Substitutions in an antibody Fv designed against a bacterial (2Fe-2S) ferredoxin domain

The target is a (2Fe-2S) ferredoxin domain-containing protein from a Planctomycetota bacterium.

Target sequence: MTKLVYVCDGGDCAEKGSVELFETLRAKLAEIDPKEQRLRLRKYPCFGGCEHGINITVWPDRVFYSKITANDLDDVVDNIERDAPRIERLCGHVKPDVEEILWQMLDSPY

Starting Fv, numbered sequentially along each chain: VH: EVQLLESGGGLVQPGGSLRLSCAASGFTLSMLDMNWVRQAPGKGLEWVSSIDSNKGNTYYADSVKGRFTISRDNSKNTLYLQMNSLRAEDTAVYYCAGGFTPEVYRVWGQGTTVTVSS VL: DIQMTQSPSSLSASVGDRVTITCRSSQRDSIDFNWYQQKPGKAPKLLIFVTDFLRSGVPSRFRGSGSETDFTLTISGLQPEDSATYYCQQVDEDSSTFGGGTKVEIK

Co-folded model of the target and the binder:
Amino acid sequence: MTKLVYVCDGGDCAEKGSVELFETLRAKLAEIDPKEQRLRLRKYPCFGGCEHGINITVWPDRVFYSKITANDLDDVVDNIERDAPRIERLCGHVKPDVEEILWQMLDSPY
Amino acid sequence: EVQLLESGGGLVQPGGSLRLSCAASGFTLSMLDMNWVRQAPGKGLEWVSSIDSNKGNTYYADSVKGRFTISRDNSKNTLYLQMNSLRAEDTAVYYCAGGFTPEVYRVWGQGTTVTVSS
Amino acid sequence: DIQMTQSPSSLSASVGDRVTITCRSSQRDSIDFNWYQQKPGKAPKLLIFVTDFLRSGVPSRFRGSGSETDFTLTISGLQPEDSATYYCQQVDEDSSTFGGGTKVEIK
């Protein structure tokens, strides 16, 4: 099943290096899925989680990781590709109601 | 429930001005990239303008550059389109829409009608 | 400038038919297309995003596909409620472009 992987690109996330992190993640994902047949990497607005940025989310898995740095990316890729256990140190930083707004928008019915 | 509601449309003479409003409820407007899209009678959809959630950068279709201004007031959770130097070809239903712009317009208002006629 | 060619401009088909609508972009590296349905007097509704992801609640008879410059919307088993105008959309970094629309009518 194809997954959408989002990296936040809001102003505070960009100041923390989200542009460079996005490109690094793109390169790592291209090694395992060069035509994005299983994993599609995109950018999205930061929903008030910027103080906990950089954020990576995965849909439809409803994974929300925060405080991401380049050192985390191998673990993140393993989690996304292999359905490895969630990376607890990266979870729970953003308030549940902020996270729920993201899922409401991505899951919003026609 | 996430909703957008446009207002401010009406009949105006060529060369006149109007300001459209789009009130958002159920979400904070500045969280999303926001857009105006218009549809002339019997015609297709035409993107008009966008304001991004990042630094509030604004973008315009060539047909409206220099005449229209998109803005938002976060304290009122409202998006605006100031339309100046209106022309007959600006006659349309104007929608506000938002989502993961630039990619996806998930929420649309009902539209407000602008008629530019002598 | 991105130029979009959506075809056909209109079609008439029977309930149960398969219909296909295509969009072609002048930009070779187009990443994604979205599809919208619009019924008379109503705002457009997003049907399909990022080429082939169905929005929640969209009937499974709708399918998006395509890559690079050629993208399609397919309705397998057309229903009376599918009578509408359909628009594709491509979004650039600083602009957005809609196709010209395809009016689908039931015979």

All structures and changes in binding described here are predictions, not measurements.

The first mutant carries E to I at position 103 and R to Y at position 106 in heavy CDR3, and F to G at position 53 in light CDR2. In the starting parent, heavy E103 has no stable contact, heavy R106 touches target M105 and L106, and light F53 covers target T2, L4, R40 and W59. Predicted binding is greatly reduced, and the parent is kept. The mutant cannot be placed reliably on the target. Glycine would remove the packing at light position 53, but any of the substitutions could be responsible.

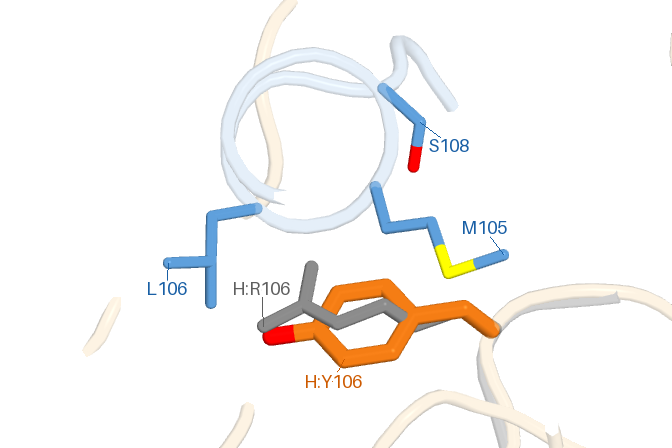
Heavy R to Y at position 106 is overlaid on the parent's pose near target M105, L106 and S108, with the old side chain gray, the new one orange and the target blue. Only one of the repeated predictions is pictured each time, with dashes for its possible hydrogen bonds; the text counts only contacts that most of the models share.

The next mutant has L to D at position 32 and D to E at position 33 in heavy CDR1, and S to I at position 53 in heavy CDR2. Heavy L32 rests against target F47 and M105, while the other two only graze target P45. Predicted binding is essentially unchanged, and the parent stays. Heavy D32 meets target P45, heavy E33 and I53 make no lasting contact, and heavy R106 loses its hydrogen bond to the target M105 backbone. The leucine thus appears dispensable.

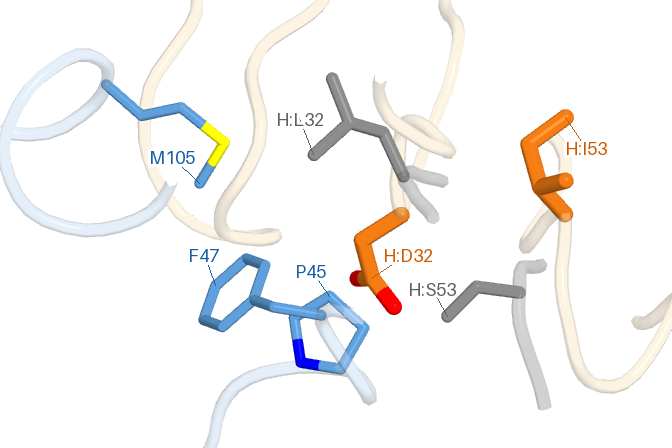
Heavy L to D at position 32 and S to I at position 53 are shown with target P45, F47 and M105.

A single substitution, F to I at position 53 in light CDR2, replaces the ring lying across target T2, L4, R40 and W59. Predicted binding is improved, and this mutant becomes the parent. Light I53 keeps target L4 and W59, while heavy S53 and N54 gain contact with target P45 and G10, respectively. A compact hydrophobic side chain seems sufficient for this strand surface and may let the Fv settle differently.

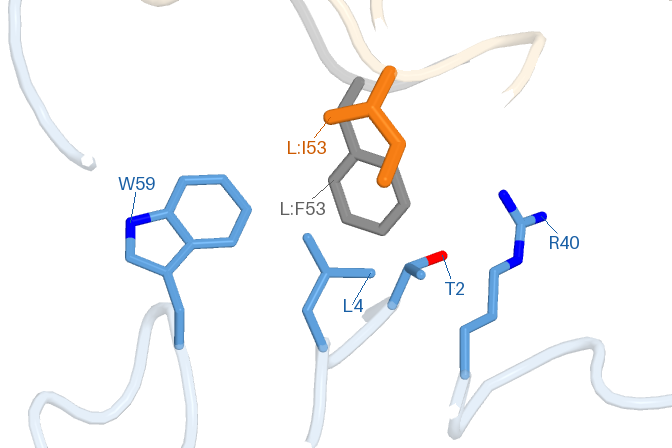
Light F to I at position 53 is shown with target T2, L4, R40 and W59.

The heavy chain then receives K to G at position 55 in CDR2, with F to L at position 100 and R to E at position 106 in CDR3. Heavy K55 brushes target G11, heavy F100 contacts target Y6, Y44, L102 and L106, and heavy R106 touches target L106. The calculation disfavors this mutant, which is dropped. Heavy L100 contacts target L102, M105 and L106 but neither tyrosine, heavy E106 hardly reaches the target, and light Q37 and R55 each lose a hydrogen bond. A carboxylate beside the target's hydrophobic helix face is one plausible cost.

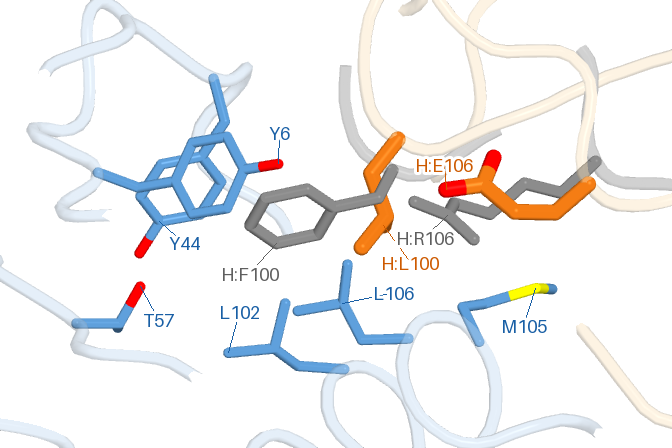
Heavy F to L at position 100 and R to E at position 106 are shown with target Y6, Y44, L102, M105 and L106.

Another mutant combines S to D at position 53 in heavy CDR2, D to T at position 32 in light CDR1, and R to K at position 55 in light CDR2. Heavy S53 touches target P45, and light D32 forms a salt bridge with target R42. Light R55 hydrogen-bonds to target S108 and lies against target P109 and Y110. By the model, the mutant is much less likely to bind, and it is discarded. No dependable complex emerges, so loss of the salt bridge, which neutral threonine cannot form, is only a possible cause.

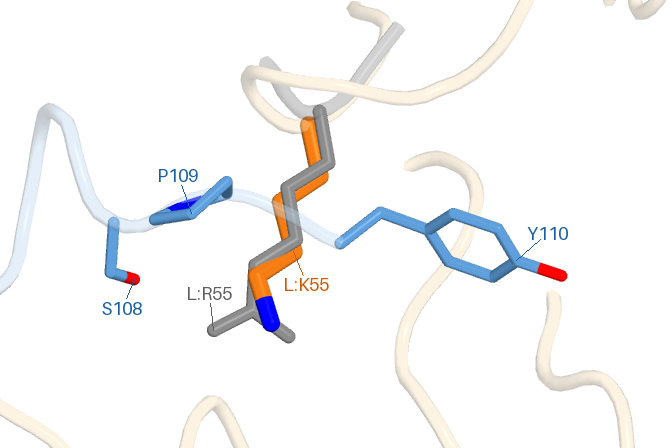
Light R to K at position 55 is overlaid on the parent's pose near target S108, P109 and Y110.

In the heavy chain, N to G at position 54 in CDR2 accompanies F to I at position 100 and R to M at position 106 in CDR3. The asparagine touches target G10, the phenylalanine target Y6, Y44, L102 and L106, and the arginine target L106. The calculation favors this mutant, and it becomes the parent. Heavy G54 has no stable contact, heavy I100 trades target Y44 for F47 and M105, and heavy M106 lies on target M105 and L106. Uncharged, nonaromatic side chains probably suit this hydrophobic helix face, although no substitution is isolated.

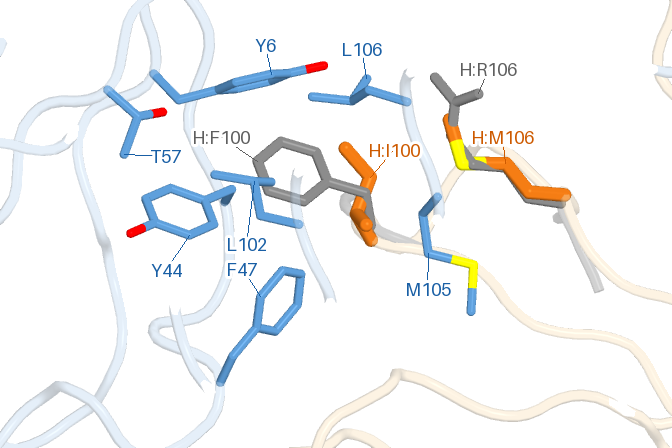
Heavy F to I at position 100 and R to M at position 106 are shown with target Y6, Y44, F47, L102, M105 and L106.

In heavy CDR1, M to Q at position 31 alters a residue that contacts target F47, V98 and I101. Predicted binding stays about level, so methionine remains. Heavy Q31 keeps target I101 and hydrogen-bonds to the target D97 backbone, which may offset the lost hydrophobic packing.

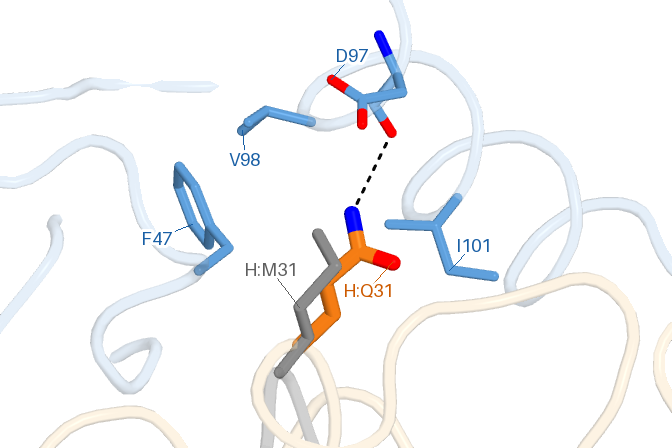
Heavy M to Q at position 31 is shown with target F47, D97, V98 and I101.

The light chain next takes D to N at position 32 in CDR1, with D to E at position 52 and R to K at position 55 in CDR2. Light D32 and D52 form salt bridges with target R42 and R40, respectively, and light R55 holds the target's tail from S108 to Y110. Predicted binding is sharply reduced, and the parent stands. Light N32 makes only a hydrogen bond to target R42, whereas light E52 preserves its bridge. Light K55 loses target P109 but adds hydrogen bonds to the target backbone. Both mutants that neutralize light D32 and replace light R55 with lysine fare badly, which implicates these changes without separating them.

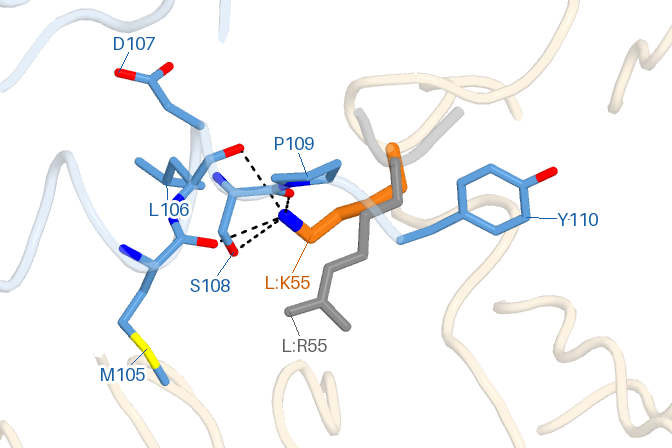
Light R to K at position 55 is shown with target residues M105 through Y110.

A heavy-chain mutant carries L to I at position 32 in CDR1, S to F at position 53 in CDR2, and I to A at position 100 in CDR3. The leucine touches target M105, the serine grazes target P45, and the isoleucine contacts target Y6, F47, L102, M105 and L106. Predicted binding is about the same, and none is adopted. Heavy I32 adds target I101, and heavy F53 reaches target C46, F47 and G48. Heavy A100 retains packing only with target L102 and M105, but its backbone hydrogen-bonds to target Y44. The new contacts may balance those that alanine gives up.

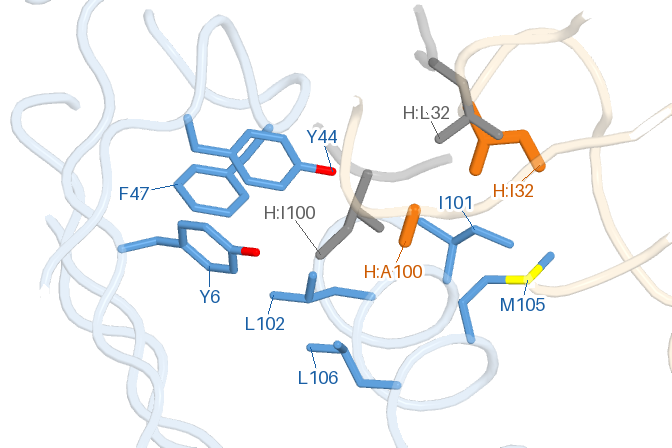
Heavy I to A at position 100 and L to I at position 32 are shown with target Y6, Y44, F47, I101, L102, M105 and L106.

In the light framework, F to L at position 49 replaces a ring that touches target L4, W59 and L106. The model rates this mutant less likely to bind, and phenylalanine is retained. Light L49 only skims target L4, suggesting that leucine is too small to span the target's strands and helix.

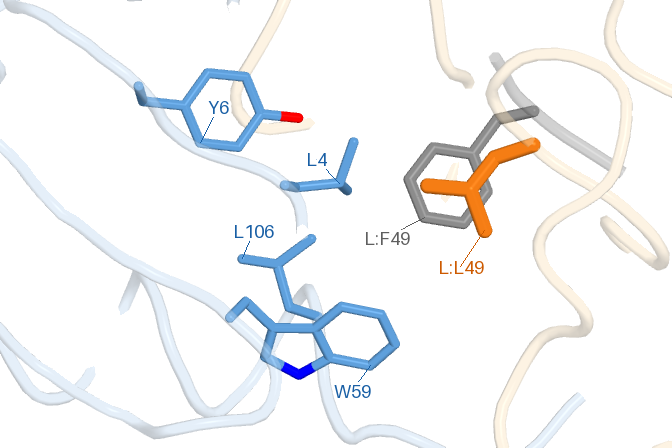
Light F to L at position 49 is shown with target L4, Y6, W59 and L106.

The following mutant has M to L at position 34 in heavy CDR1, D to I at position 52 in heavy CDR2, and F to V at position 33 in light CDR1. None of the original residues contacts the target consistently. Predicted binding is improved, and all three pass into a new parent. The replacements make no stable contact either, and light I53 loses target L4, so contacts do not explain the gain. An indirect effect on loop shape is possible.

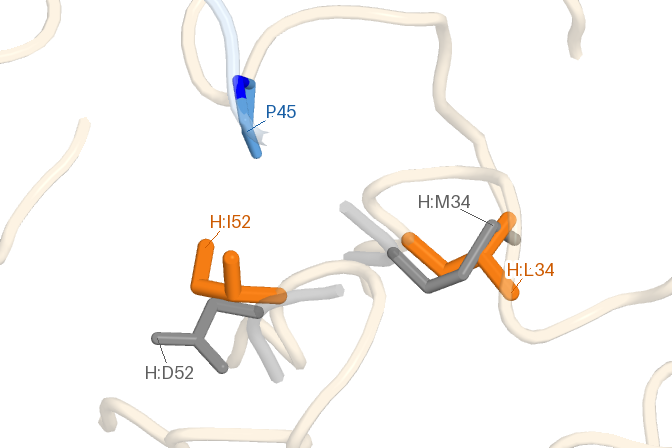
Heavy D to I at position 52 and M to L at position 34 are shown with target P45.

Next come M to V at position 31 in heavy CDR1, I to Y at position 100 in heavy CDR3, and V to Y at position 50 in light CDR2. Heavy M31 contacts target F47, V98 and I101, and heavy I100 contacts target Y6, L102, M105 and L106. Light V50 touches target R40 and hydrogen-bonds to it through its own backbone. The mutant is strongly disfavored by the calculation and is set aside. Heavy V31 loses contact, heavy Y100 exchanges target Y6 and L106 for Y44 and F47, and light Y50 adds target L4, Y6 and R42. Lost methionine packing or crowding by the tyrosines may outweigh these additions.

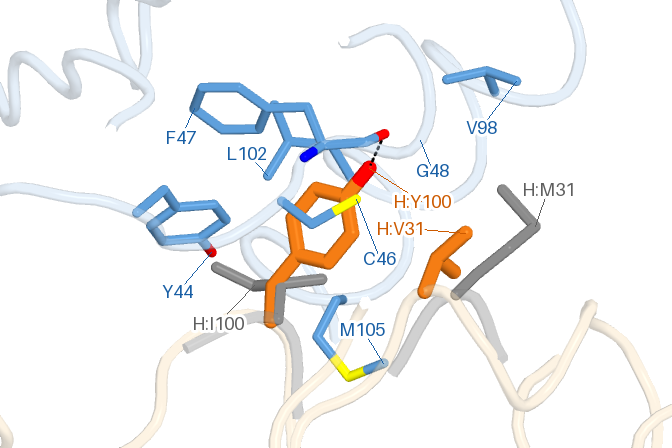
Heavy I to Y at position 100 and M to V at position 31 are shown with target Y44, F47, V98, L102 and M105.

In light CDR3, V to S at position 91 changes a residue with no regular target contact. Predicted binding is effectively unchanged, and valine stays. Although heavy L32 picks up target I101, the serine itself makes no stable contact, which probably explains the tolerance.

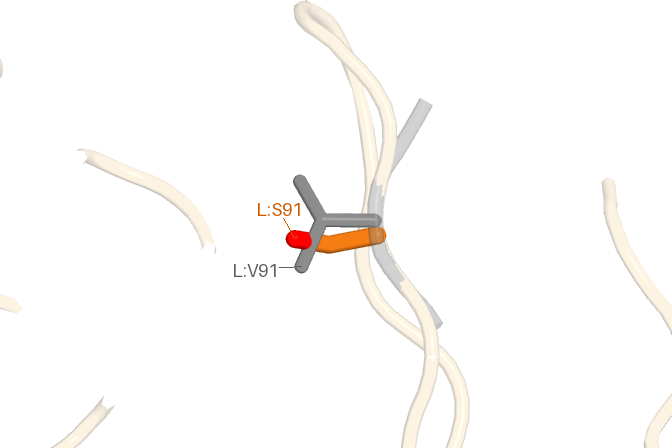
Light V to S at position 91 is shown, with no target residue near enough to draw.

In heavy CDR1, L to V at position 29 shortens a side chain that also lacks a steady partner on the target. The calculation shows no clear preference, and the parent is kept. Heavy V29 gains no contact and presumably fills much the same role within the loop.

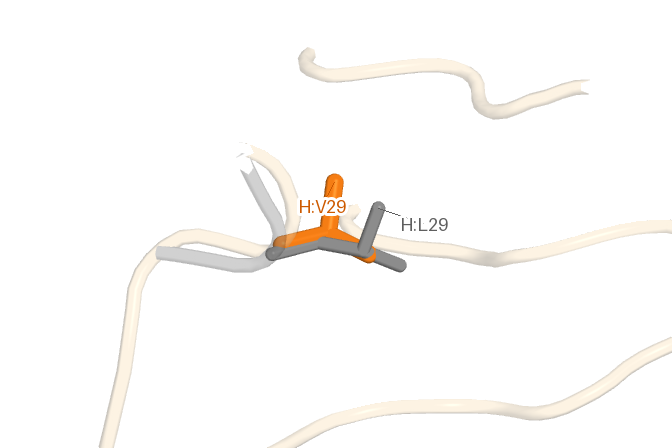
Heavy L to V at position 29 is shown, with no target residue in range.

A further heavy-chain mutant joins M to Q at position 31 in CDR1, N to T at position 57 in CDR2, and E to Y at position 103 in CDR3. Only the methionine engages the target, at F47, V98 and I101. The mutant is about as likely to bind, by the model, and is not carried forward. Heavy Q31 keeps just target I101, and the other two make no lasting contact. Gains elsewhere, including a hydrogen bond from heavy S53 to the target C46 backbone, may compensate.

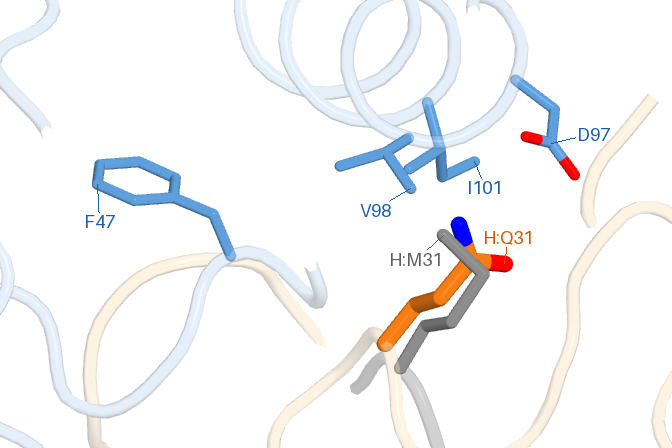
Heavy M to Q at position 31 appears beside target F47, D97, V98 and I101.

In light CDR2, R to S at position 55 replaces the side chain that hydrogen-bonds to target S108 and lies along target P109 and Y110. Predicted binding is reduced, and arginine is retained. Light S55 makes only glancing contact with target S108 and Y110, so holding the tail probably depends on arginine's reach and hydrogen-bond donors.

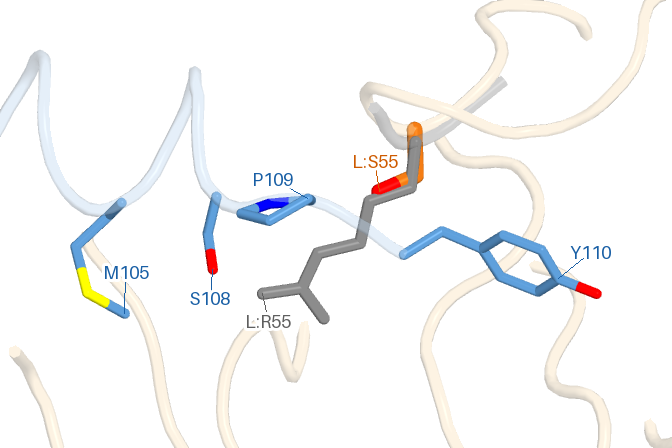
Light R to S at position 55 is shown with target M105, S108, P109 and Y110.

The best design is the remaining parent, whose predicted binding is greatly improved over the start and whose interface is modelled with confidence. Its new residues are heavy L34, I52, G54, I100 and M106, and light V33 and I53.

Final Fv: VH: EVQLLESGGGLVQPGGSLRLSCAASGFTLSMLDLNWVRQAPGKGLEWVSSIISGKGNTYYADSVKGRFTISRDNSKNTLYLQMNSLRAEDTAVYYCAGGITPEVYMVWGQGTTVTVSS VL: DIQMTQSPSSLSASVGDRVTITCRSSQRDSIDVNWYQQKPGKAPKLLIFVTDILRSGVPSRFRGSGSETDFTLTISGLQPEDSATYYCQQVDEDSSTFGGGTKVEIK

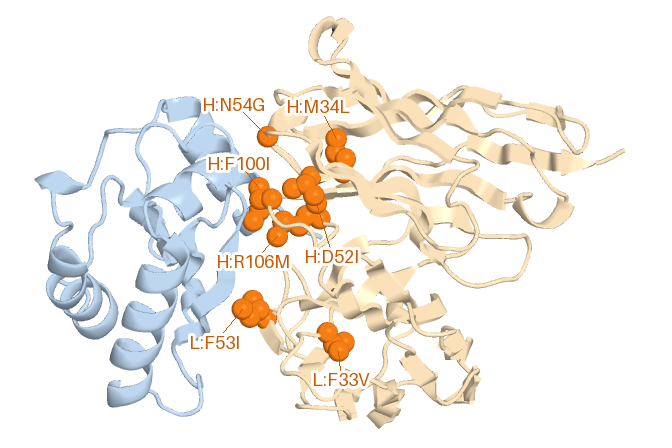
The final complex has the target in pale blue and the Fv in pale orange, with side chains that differ from the start as orange spheres.

For this target, the predictions favor hydrophobic coverage of the helix from V98 to L106 and of nearby Y6 and F47. Heavy M31, L32, I100 and M106 supply much of it, with some latitude at heavy positions 31 and 32. Near target W59, they favor an aromatic ring at light position 49 and a compact hydrophobic residue at light position 53. The preferred polar arrangement places acidic residues at light positions 32 and 52 opposite target R42 and R40, and arginine at light position 55 along the tail, where light framework residues surround target Y110.

The clearest changes to avoid are shrinking light F49 or light R55, each of which reduces predicted binding on its own. Neutral residues at light position 32, glycine at light position 53, lysine at light position 55, glutamate at heavy position 106, and tyrosine at heavy positions 100 and 106 or light position 50 also warrant caution, although each is disfavored only in combination with other substitutions.